# A minibinder against a cupin domain

The target is Cupin type-2 domain-containing protein.

Target sequence: MNAHLIPLAENAGVPNNPQLPARRYPSALKGQSAAQVRDHLKARDWFGSWTGQIYNFHHYHSHAHEVIVVLRGQAGVILGGAGGPELSVGEGDVLLIPAGVGHCSLHHSADFQIMGAYAAGRSWDICRPEDTDLAWARARIAEVPDWVQEPV

Starting binder: SAEEKAASDALWEELGFKFDPDGQQAWELNDEYRAKFGKSNPEMLVKINEFLELFHRLNMAFDREDPAAQAYYAREADELHAEIVREFDELLAQ

A model of the two together, with the target as the first chain:
């Protein structure tokens, strides 16, 4: 599966991840049920899955790599802080969001739903740029081990 | 399960996280709380982060198909939820 790499330098109070680009895998899991997606992610070392939405405020996780799988619908998603790249995502799209990488939904269809999960099942937090010290965040991000397998 | 998901969603809603009533879930922090206290009530944010950890542990227990751990983390989450709600109500009353 060919990943589209999205390198993201620090921006708008969001540290992002200077070593690990965000990754997009278009339509990689299209046509799969939530249970099938969860089992696929578990088989590749991505655990702690939940279903829901991408929050409509910019946030990042200081200590975990996240994968997001679009289960249905479509959305506009901005990565990397205010002014960062905007992606249009739809059913089966997979986003790998390394520790520190900002993300936020801009708009979505009424039926939009995602599944989120975390490399090695690492514990996660919610950091907002207006609430989080950058030096603290960078130090935590630097401690996160690389994922063992890509999500697809 | 649908029953476990419904119970989890109800718990999150009582903490002030917003849900789409048609089952299209959207999570956001309670706007009233943030408007009254801004970003700067660190003790409550610590408790909310502790609760998110219990939610993660519950999700991990589900992934492992471990009913004893599911019951344990659900109970721990319920207890912390009650504490958070009580403190939130006290703060709003001031």
């Amino acid at each position: 599966m060919n990943a589209h790499l999205i390198p993201l330098a620090e921006n708008a109070g969001v540290p992002n991840n200077p070593q690990l680009p965000a990754r997009r895998y278009p339509s990689a899991l299209k046509g799969q049920s939530a249970a099938q997606v969860r089992d696929h992610l578990k088989a590749r070392d991505w655990f702690g899955s939940w279903t829901g939405q991408i929050y409509n405020f910019h946030h990042y996780h200081s200590h975990a790599h996240e994968v997001i799988v679009v289960l249905r619908g479509q959305a506009g998603v901005i990565l990397g802080g205010a002014g960062g790249p905007e992606l249009s995502v739809g059913e089966g799209d997979v986003l790998l969001i390394p520790a520190g990488v900002g993300h936020c939904s801009l708009h979505h269809s009424a039926d939009f739903q995602i599944m989120g999960a975390y490399a090695a099942g690492r514990s996660w937090d919610i950091c907002r740029p207006e609430d989080t010290d950058l030096a603290w965040a960078r130090a935590r991000i630097a401690e996160v081990p690389d994922w063992v397998q890509e999500p697809v | 399960s649908a029953e476990e998901k419904a119970a989890s969603d109800a718990l999150w809603e009582e903490l002030g996280f917003k849900f789409d009533p048609d089952g299209q879930q959207a999570w956001e922090l309670n706007d009233e709380y943030r408007a009254k206290f801004g970003k700067s009530n660190p003790e409550m944010l610590v408790k909310i982060n502790e609760f998110l950890e219990l939610f993660h542990r519950l999700n991990m227990a589900f992934d492992r198909e471990d009913p004893a751990a599911q019951a344990y983390y659900a109970r721990e989450a319920d207890e912390l939820h009650a504490e958070i709600v009580r403190e939130f109500d006290e703060l709003l009353a001031q």

All structures and binding outcomes described here are computed, not measured.

## 1. L52V

The starting design serves as the template, the running best against which a variant is compared. L52V shortens a leucine in binder helix 3 that packs against the target's Trp124 and Ile126.

Predicted affinity falls steeply, and the variant cannot be placed reliably on the target. Valine probably lacks the reach to cover these hydrophobic side chains, and its β-branching suits a helix less well.

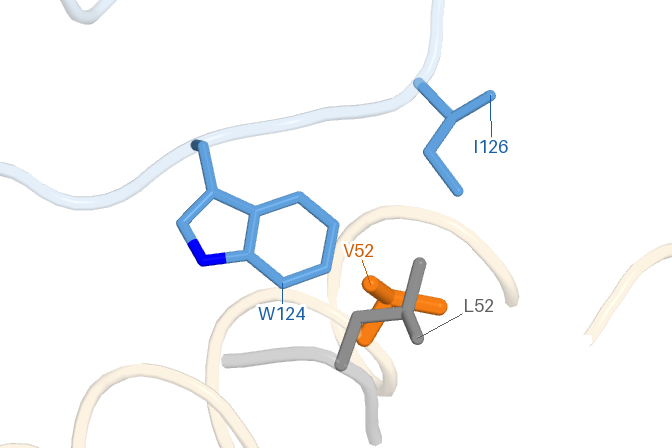
L52V near target Trp124 and Ile126, with the old side chain gray, the new one orange and target residues blue. Only one of the repeated predictions is pictured each time, with dashes for its possible hydrogen bonds; the text counts only contacts that most of the models share.

## 2. A26V and N59D

Binder Ala26 lies in a loop with no steady hold on the target, while Asn59, in helix 3, rests against target Gly48.

The pair comes out far behind in the prediction, with no dependable binding mode. A charge pressed against the target's backbone may be costly, or valine may strain the loop; the effects cannot be separated.

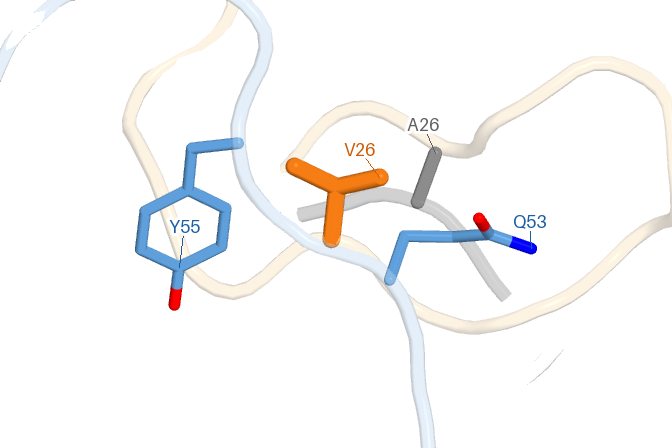
A26V, overlaid on the earlier design's pose, with target Gln53 and Tyr55.

## 3. E53P and H56R

Both substitutions lie in binder helix 3. Glu53 hydrogen-bonds to target Ser123. His56 packs along the target loop from Gly121 to Trp124, hydrogen-bonding to Trp124 and to the backbone of Gly121 and Arg122.

Predicted affinity drops sharply, and the docking becomes uncertain. Either change could be responsible: proline tends to break a helix, and arginine is unlikely to reproduce the compact bonding geometry of histidine.

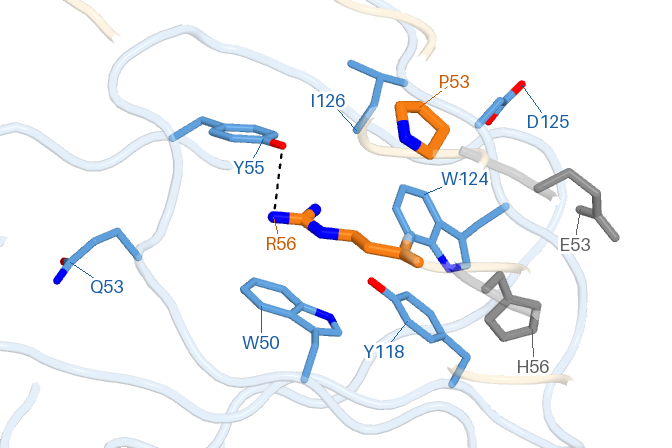
H56R and E53P, with target residues including Trp50, Tyr118 and Trp124.

## 4. Q25G, E28P, H56F and F62Y

Binder Gln25, in a loop, has no regular target partner. Glu28 in helix 2 touches target Phe57. In helix 3, His56 holds the Gly121–Trp124 loop and Phe62 lies against target Arg38.

This variant comes out behind in the prediction and has no trustworthy pose. Phenylalanine keeps a ring at position 56 but cannot make histidine's side-chain hydrogen bonds, a plausible cost, though the other substitutions may contribute.

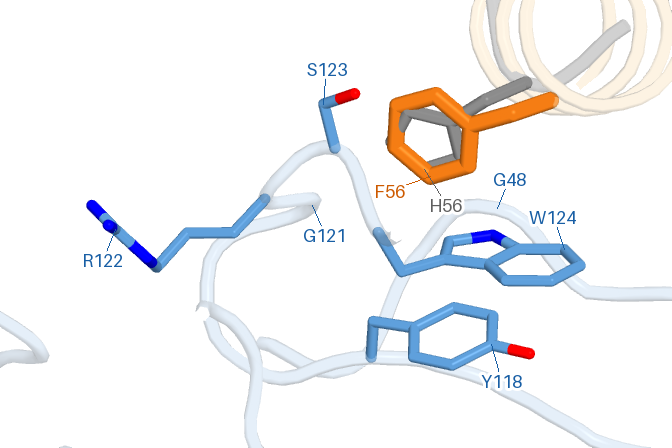
H56F beside target Gly48, Tyr118 and Gly121 to Trp124.

## 5. W27V, L52T, F55W and D63M

The binder's loop residue Trp27 grazes target Trp50, Thr51 and Tyr55. In helix 3, Leu52 covers target Trp124 and Ile126, and Phe55 brushes Trp50. Binder Asp63 leans on target Lys42, bonds to it through the backbone, and hydrogen-bonds to the backbone of Gly48.

Predicted affinity falls heavily, and no convincing complex forms. Threonine is short and β-branched like the valine of round 1, so L52T is a likely contributor.

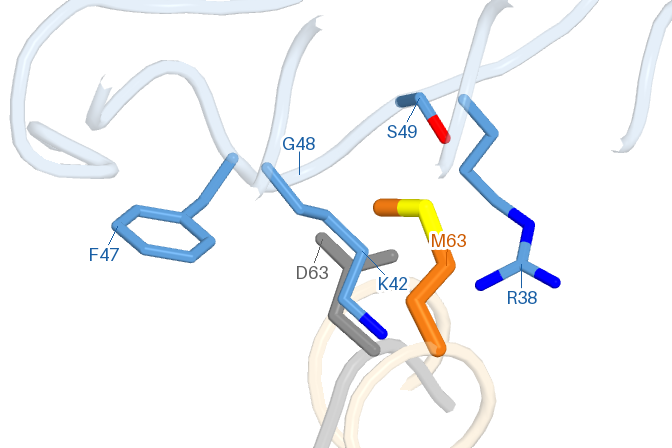
D63M, overlaid on the earlier design's pose, near target Arg38, Lys42 and Phe47 to Ser49.

## 6. M60Q

Met60, in binder helix 3, nestles against target Phe47, Gly48 and Gly121.

This substitution alone puts the design far behind in the prediction, leaving its placement unresolved. Glutamine is similar in size, which points to polarity as the problem: its amide would probably shed water against an aromatic ring and glycines without enough compensation.

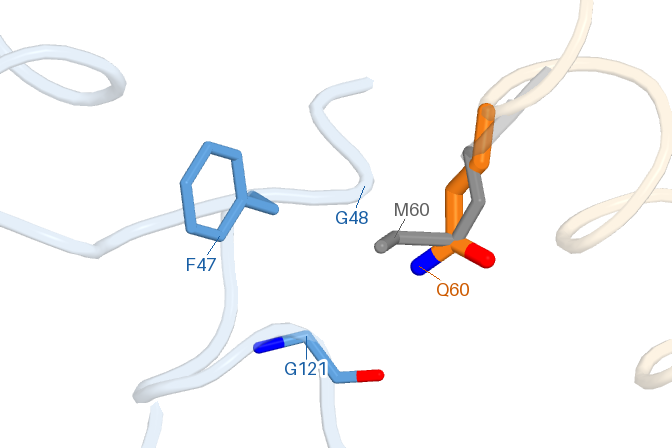
M60Q, overlaid on the earlier design's pose, with target Phe47, Gly48 and Gly121.

## 7. F55W and D63Q

Binder Phe55 only skims target Trp50, while Asp63 engages target Lys42 and Gly48.

Predicted affinity falls a long way, with no reliable pose. Round 5 also enlarged position 55 and replaced Asp63. Tryptophan may crowd the interface or the binder's core, or losing the aspartate may matter in this setting; neither is tested alone.

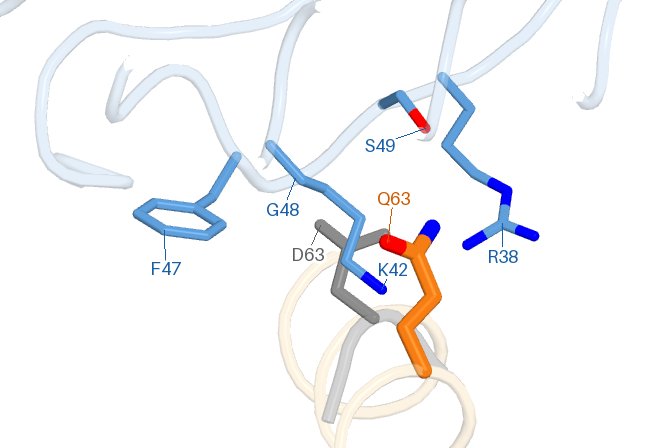
D63Q, overlaid on the earlier design's pose, near target Arg38, Lys42 and Phe47 to Ser49.

## 8. E28P

This substitution from round 4 is now made alone, at the helix 2 glutamate that touches target Phe57.

Predicted affinity rises, and the variant becomes the template. Pro28 makes no lasting target contact, but the binder shifts. Its Lys5 hydrogen-bonds to the backbone of target Ser49, Asp9 bonds to Thr51, and Gln25 packs against Phe57, while Phe62 stops packing on Arg38. Proline is often tolerated near the start of a helix and may help indirectly by shaping the preceding loop. Its company in round 4 evidently masked the benefit.

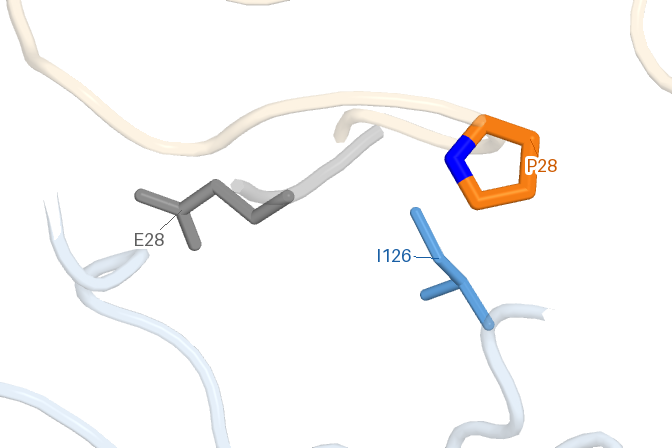
E28P, with the old binder overlaid on the new pose and target Ile126 shown.

## 9. A26M and D63N

In the new template, binder Ala26 lightly touches target Tyr55. Binder Asp63 keeps its bonds to Lys42 and Gly48, and now also packs against Phe47 and forms a salt bridge with Arg38.

The variant lands far behind in the prediction and cannot be docked with confidence. Asparagine forfeits the salt bridge, which may matter in this pose. However, round 2 also enlarged Ala26, so crowding there is another candidate.

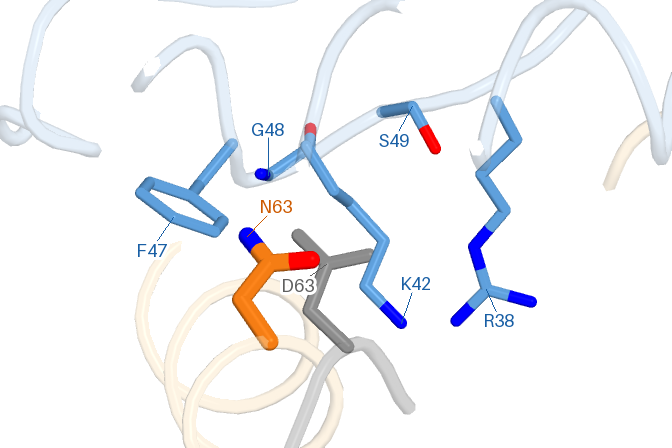
D63N, overlaid on the earlier design's pose, near target Arg38, Lys42 and Phe47 to Ser49.

## 10. Q25E, L52A, M60R and A71E

Binder Gln25 lies against target Asn56 and Phe57, with a backbone hydrogen bond to the former. Leu52 now rests on target Trp124 and Asp125, and Met60 on Phe47, Gly48 and Gly121. Ala71, in helix 4, has no consistent target contact.

There is a large fall in predicted affinity, and no clear pose emerges. Shortening position 52 and making position 60 polar have each been costly alone, so both are reasonable suspects.

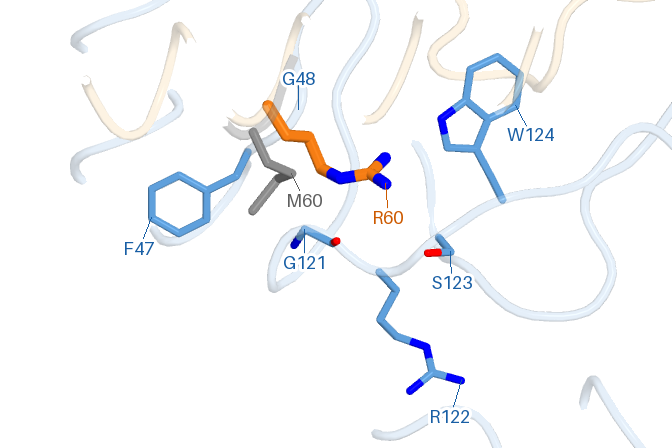
M60R, overlaid on the earlier design's pose, with target Phe47, Gly48 and Gly121 to Trp124.

## 11. W12H, F17N, D20F and N49Q

Trp12, in binder helix 1, packs against target Trp50, Tyr55, Trp124 and Ile126 and hydrogen-bonds to Tyr55. The binder's loop residue Asp20 grazes target Asn56. Its Phe17 (helix 1) and Asn49 (helix 3) lack steady partners.

Together these come out ahead in the prediction and are carried into the template. In a shifted pose, His12 packs against target Trp50 and bonds to the Ser49 backbone, while Asn17 brushes Thr51. Phe20 settles on Trp50 and Trp124, and Gln49 meets Asp125 and bonds to the Ile126 backbone.

Elsewhere, binder Trp27 reaches target Phe57 and Arg128, and Ser40 bonds to Asp131. The Gln25–Phe57 contact and the links from Phe62 and Asp63 to Arg38 disappear. Phe20 may take over aromatic packing from Trp12, and the longer Gln49 may reach further along the target loop, but no substitution can be credited individually.

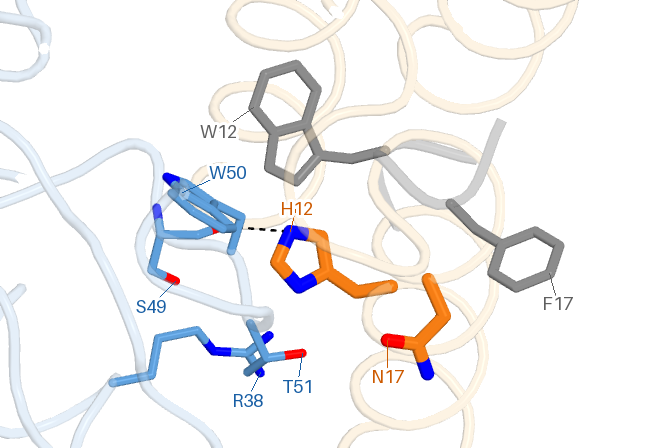
W12H and F17N, with the old binder overlaid on the new pose, near target Arg38, Ser49, Trp50 and Thr51.

## 12. W27F and F37H

Binder Trp27 now packs against target Phe57, Ile126 and Arg128. Phe37, in helix 2, makes no regular target contact.

Predicted affinity rises, and both substitutions join the template. Neither new residue holds the target steadily. Instead, binder Gln24 packs against target Tyr55 and Asn56 and hydrogen-bonds to the backbone of Ile54 and Asn56, while binder Asn59 loses touch with Ser49. A smaller ring at position 27 may let the loop settle differently, although F37H could also contribute.

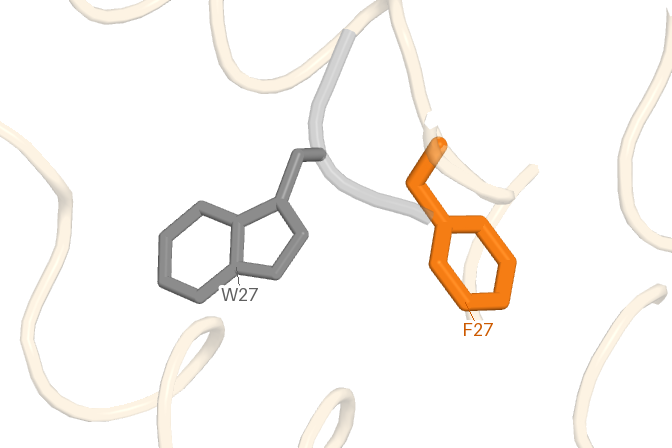
W27F, with the old binder overlaid on the new pose and no target residue close enough to draw.

## 13. D9F, G23A, L45E and E53Q

Asp9, in binder helix 1, forms a salt bridge with target Arg38, and the loop residue Gly23 skims target Gln53 and Tyr55. In binder helix 3, Leu45 touches target Asp131 and Glu53 bonds to Ser123.

The template stays, as this variant comes out behind in the prediction. Phe9 packs against target Ala34, Ala35, Arg38 and Met115, Ala23 meets Tyr55, and Gln53 bonds to the Trp124 backbone. Binder His12 and Phe20 also gain contacts. Against this, the salt bridge is gone, Glu45 sits near the like-charged Asp131, and binder Gln24, Gln25 and Gln49 lose contacts. These costs may outweigh the added packing.

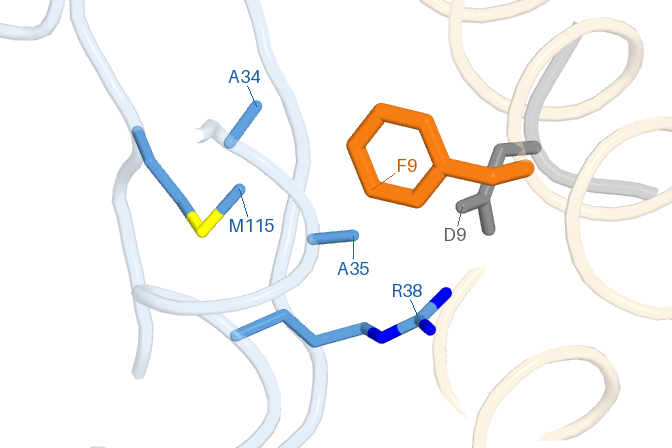
D9F with target Ala34, Ala35, Arg38 and Met115.

## 14. E13I

Glu13, in binder helix 1, makes only glancing contact with target Thr51 and Gln113.

Predicted affinity is essentially unchanged, and the template is retained. Ile13 merely brushes Thr51, so it probably buries too little surface to gain from being hydrophobic.

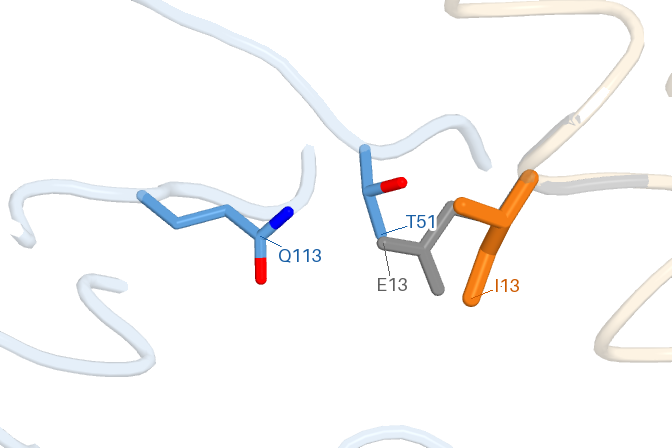
E13I near target Thr51 and Gln113.

## 15. F20I, G23S, E53T and D63K

In the template, binder Phe20 packs against target Tyr55, and Gly23 skims Gln53 and Tyr55. Binder Glu53 bonds to target Ser123, while Asp63 engages Lys42, Phe47 and Gly48.

The variant comes out about level in the prediction and is not carried forward. Ile20 packs against target Trp50 and Tyr55, Ser23 bonds to Tyr55, and Thr53 only grazes Ser123. Lys63 keeps the packing on Lys42 and Phe47 without the hydrogen bonds.

Binder His12, Glu13 and Asn17 gain polar contacts with target Ser49, Arg72 and Gln113 respectively, while Gln24 and Gln25 loosen their hold. Gains and losses may cancel. In this combination, at least, neither Glu53 nor Asp63 is indispensable.

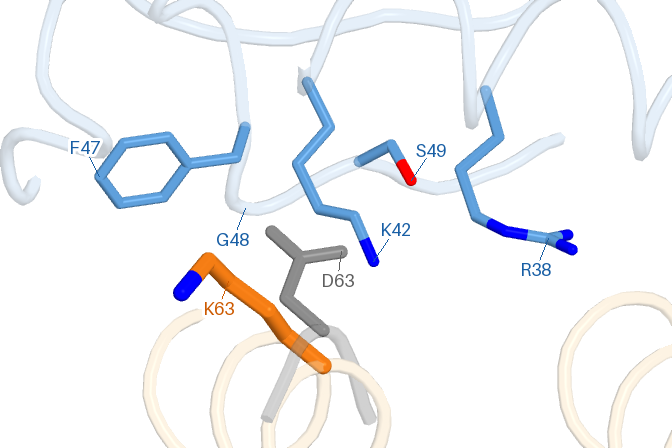
D63K near target Arg38, Lys42 and Phe47 to Ser49.

## The resulting design

The best design comes from round 12 and carries W12H, F17N, D20F, W27F, E28P, F37H and N49Q. Its predicted affinity is far above that of the start, and its interface is modelled with confidence.

Final binder: SAEEKAASDALHEELGNKFFPDGQQAFPLNDEYRAKHGKSNPEMLVKIQEFLELFHRLNMAFDREDPAAQAYYAREADELHAEIVREFDELLAQ

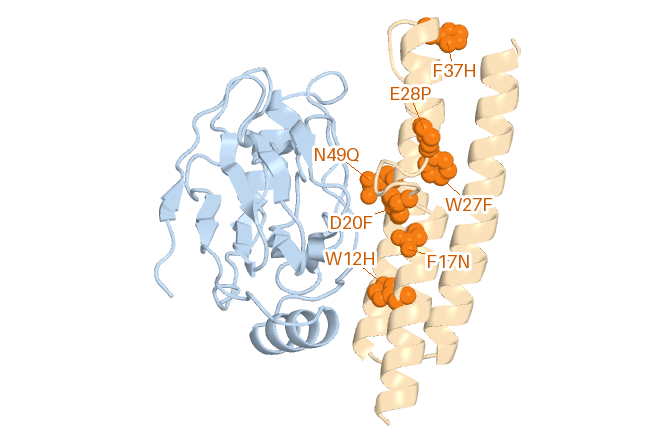
The final complex, with the target pale blue, the binder pale orange and side chains that differ from the start as orange spheres.

## What the target asks of a binder

The predictions favor a helix laid against target Phe47, Gly48 and the Gly121–Ile126 loop. The clearest preferences, each tested alone, are a hydrophobic side chain with leucine's reach at binder position 52 and a nonpolar methionine at 60. Histidine's combination of packing and hydrogen bonding at 56 also appears valuable, though it was replaced only alongside other residues.

Around this core, the favored design has Pro28, hydrophobic packing from position 20 onto target Tyr55, and Gln24 and Gln49 bonded to exposed target backbone. Complementary charges line the edges: binder Lys5 with target Asp39, Asp9 with Arg38, Asp31 with Arg128, and Arg34 with Asp131. Binder position 13 tolerates both glutamate and isoleucine.

The predictions argue against shortening Leu52 or making position 60 polar. On evidence from combined substitutions, they also discourage proline within helix 3, extra bulk at binder positions 26 and 55, and acidic side chains facing target Gly48 from position 59 or Asp131 from position 45.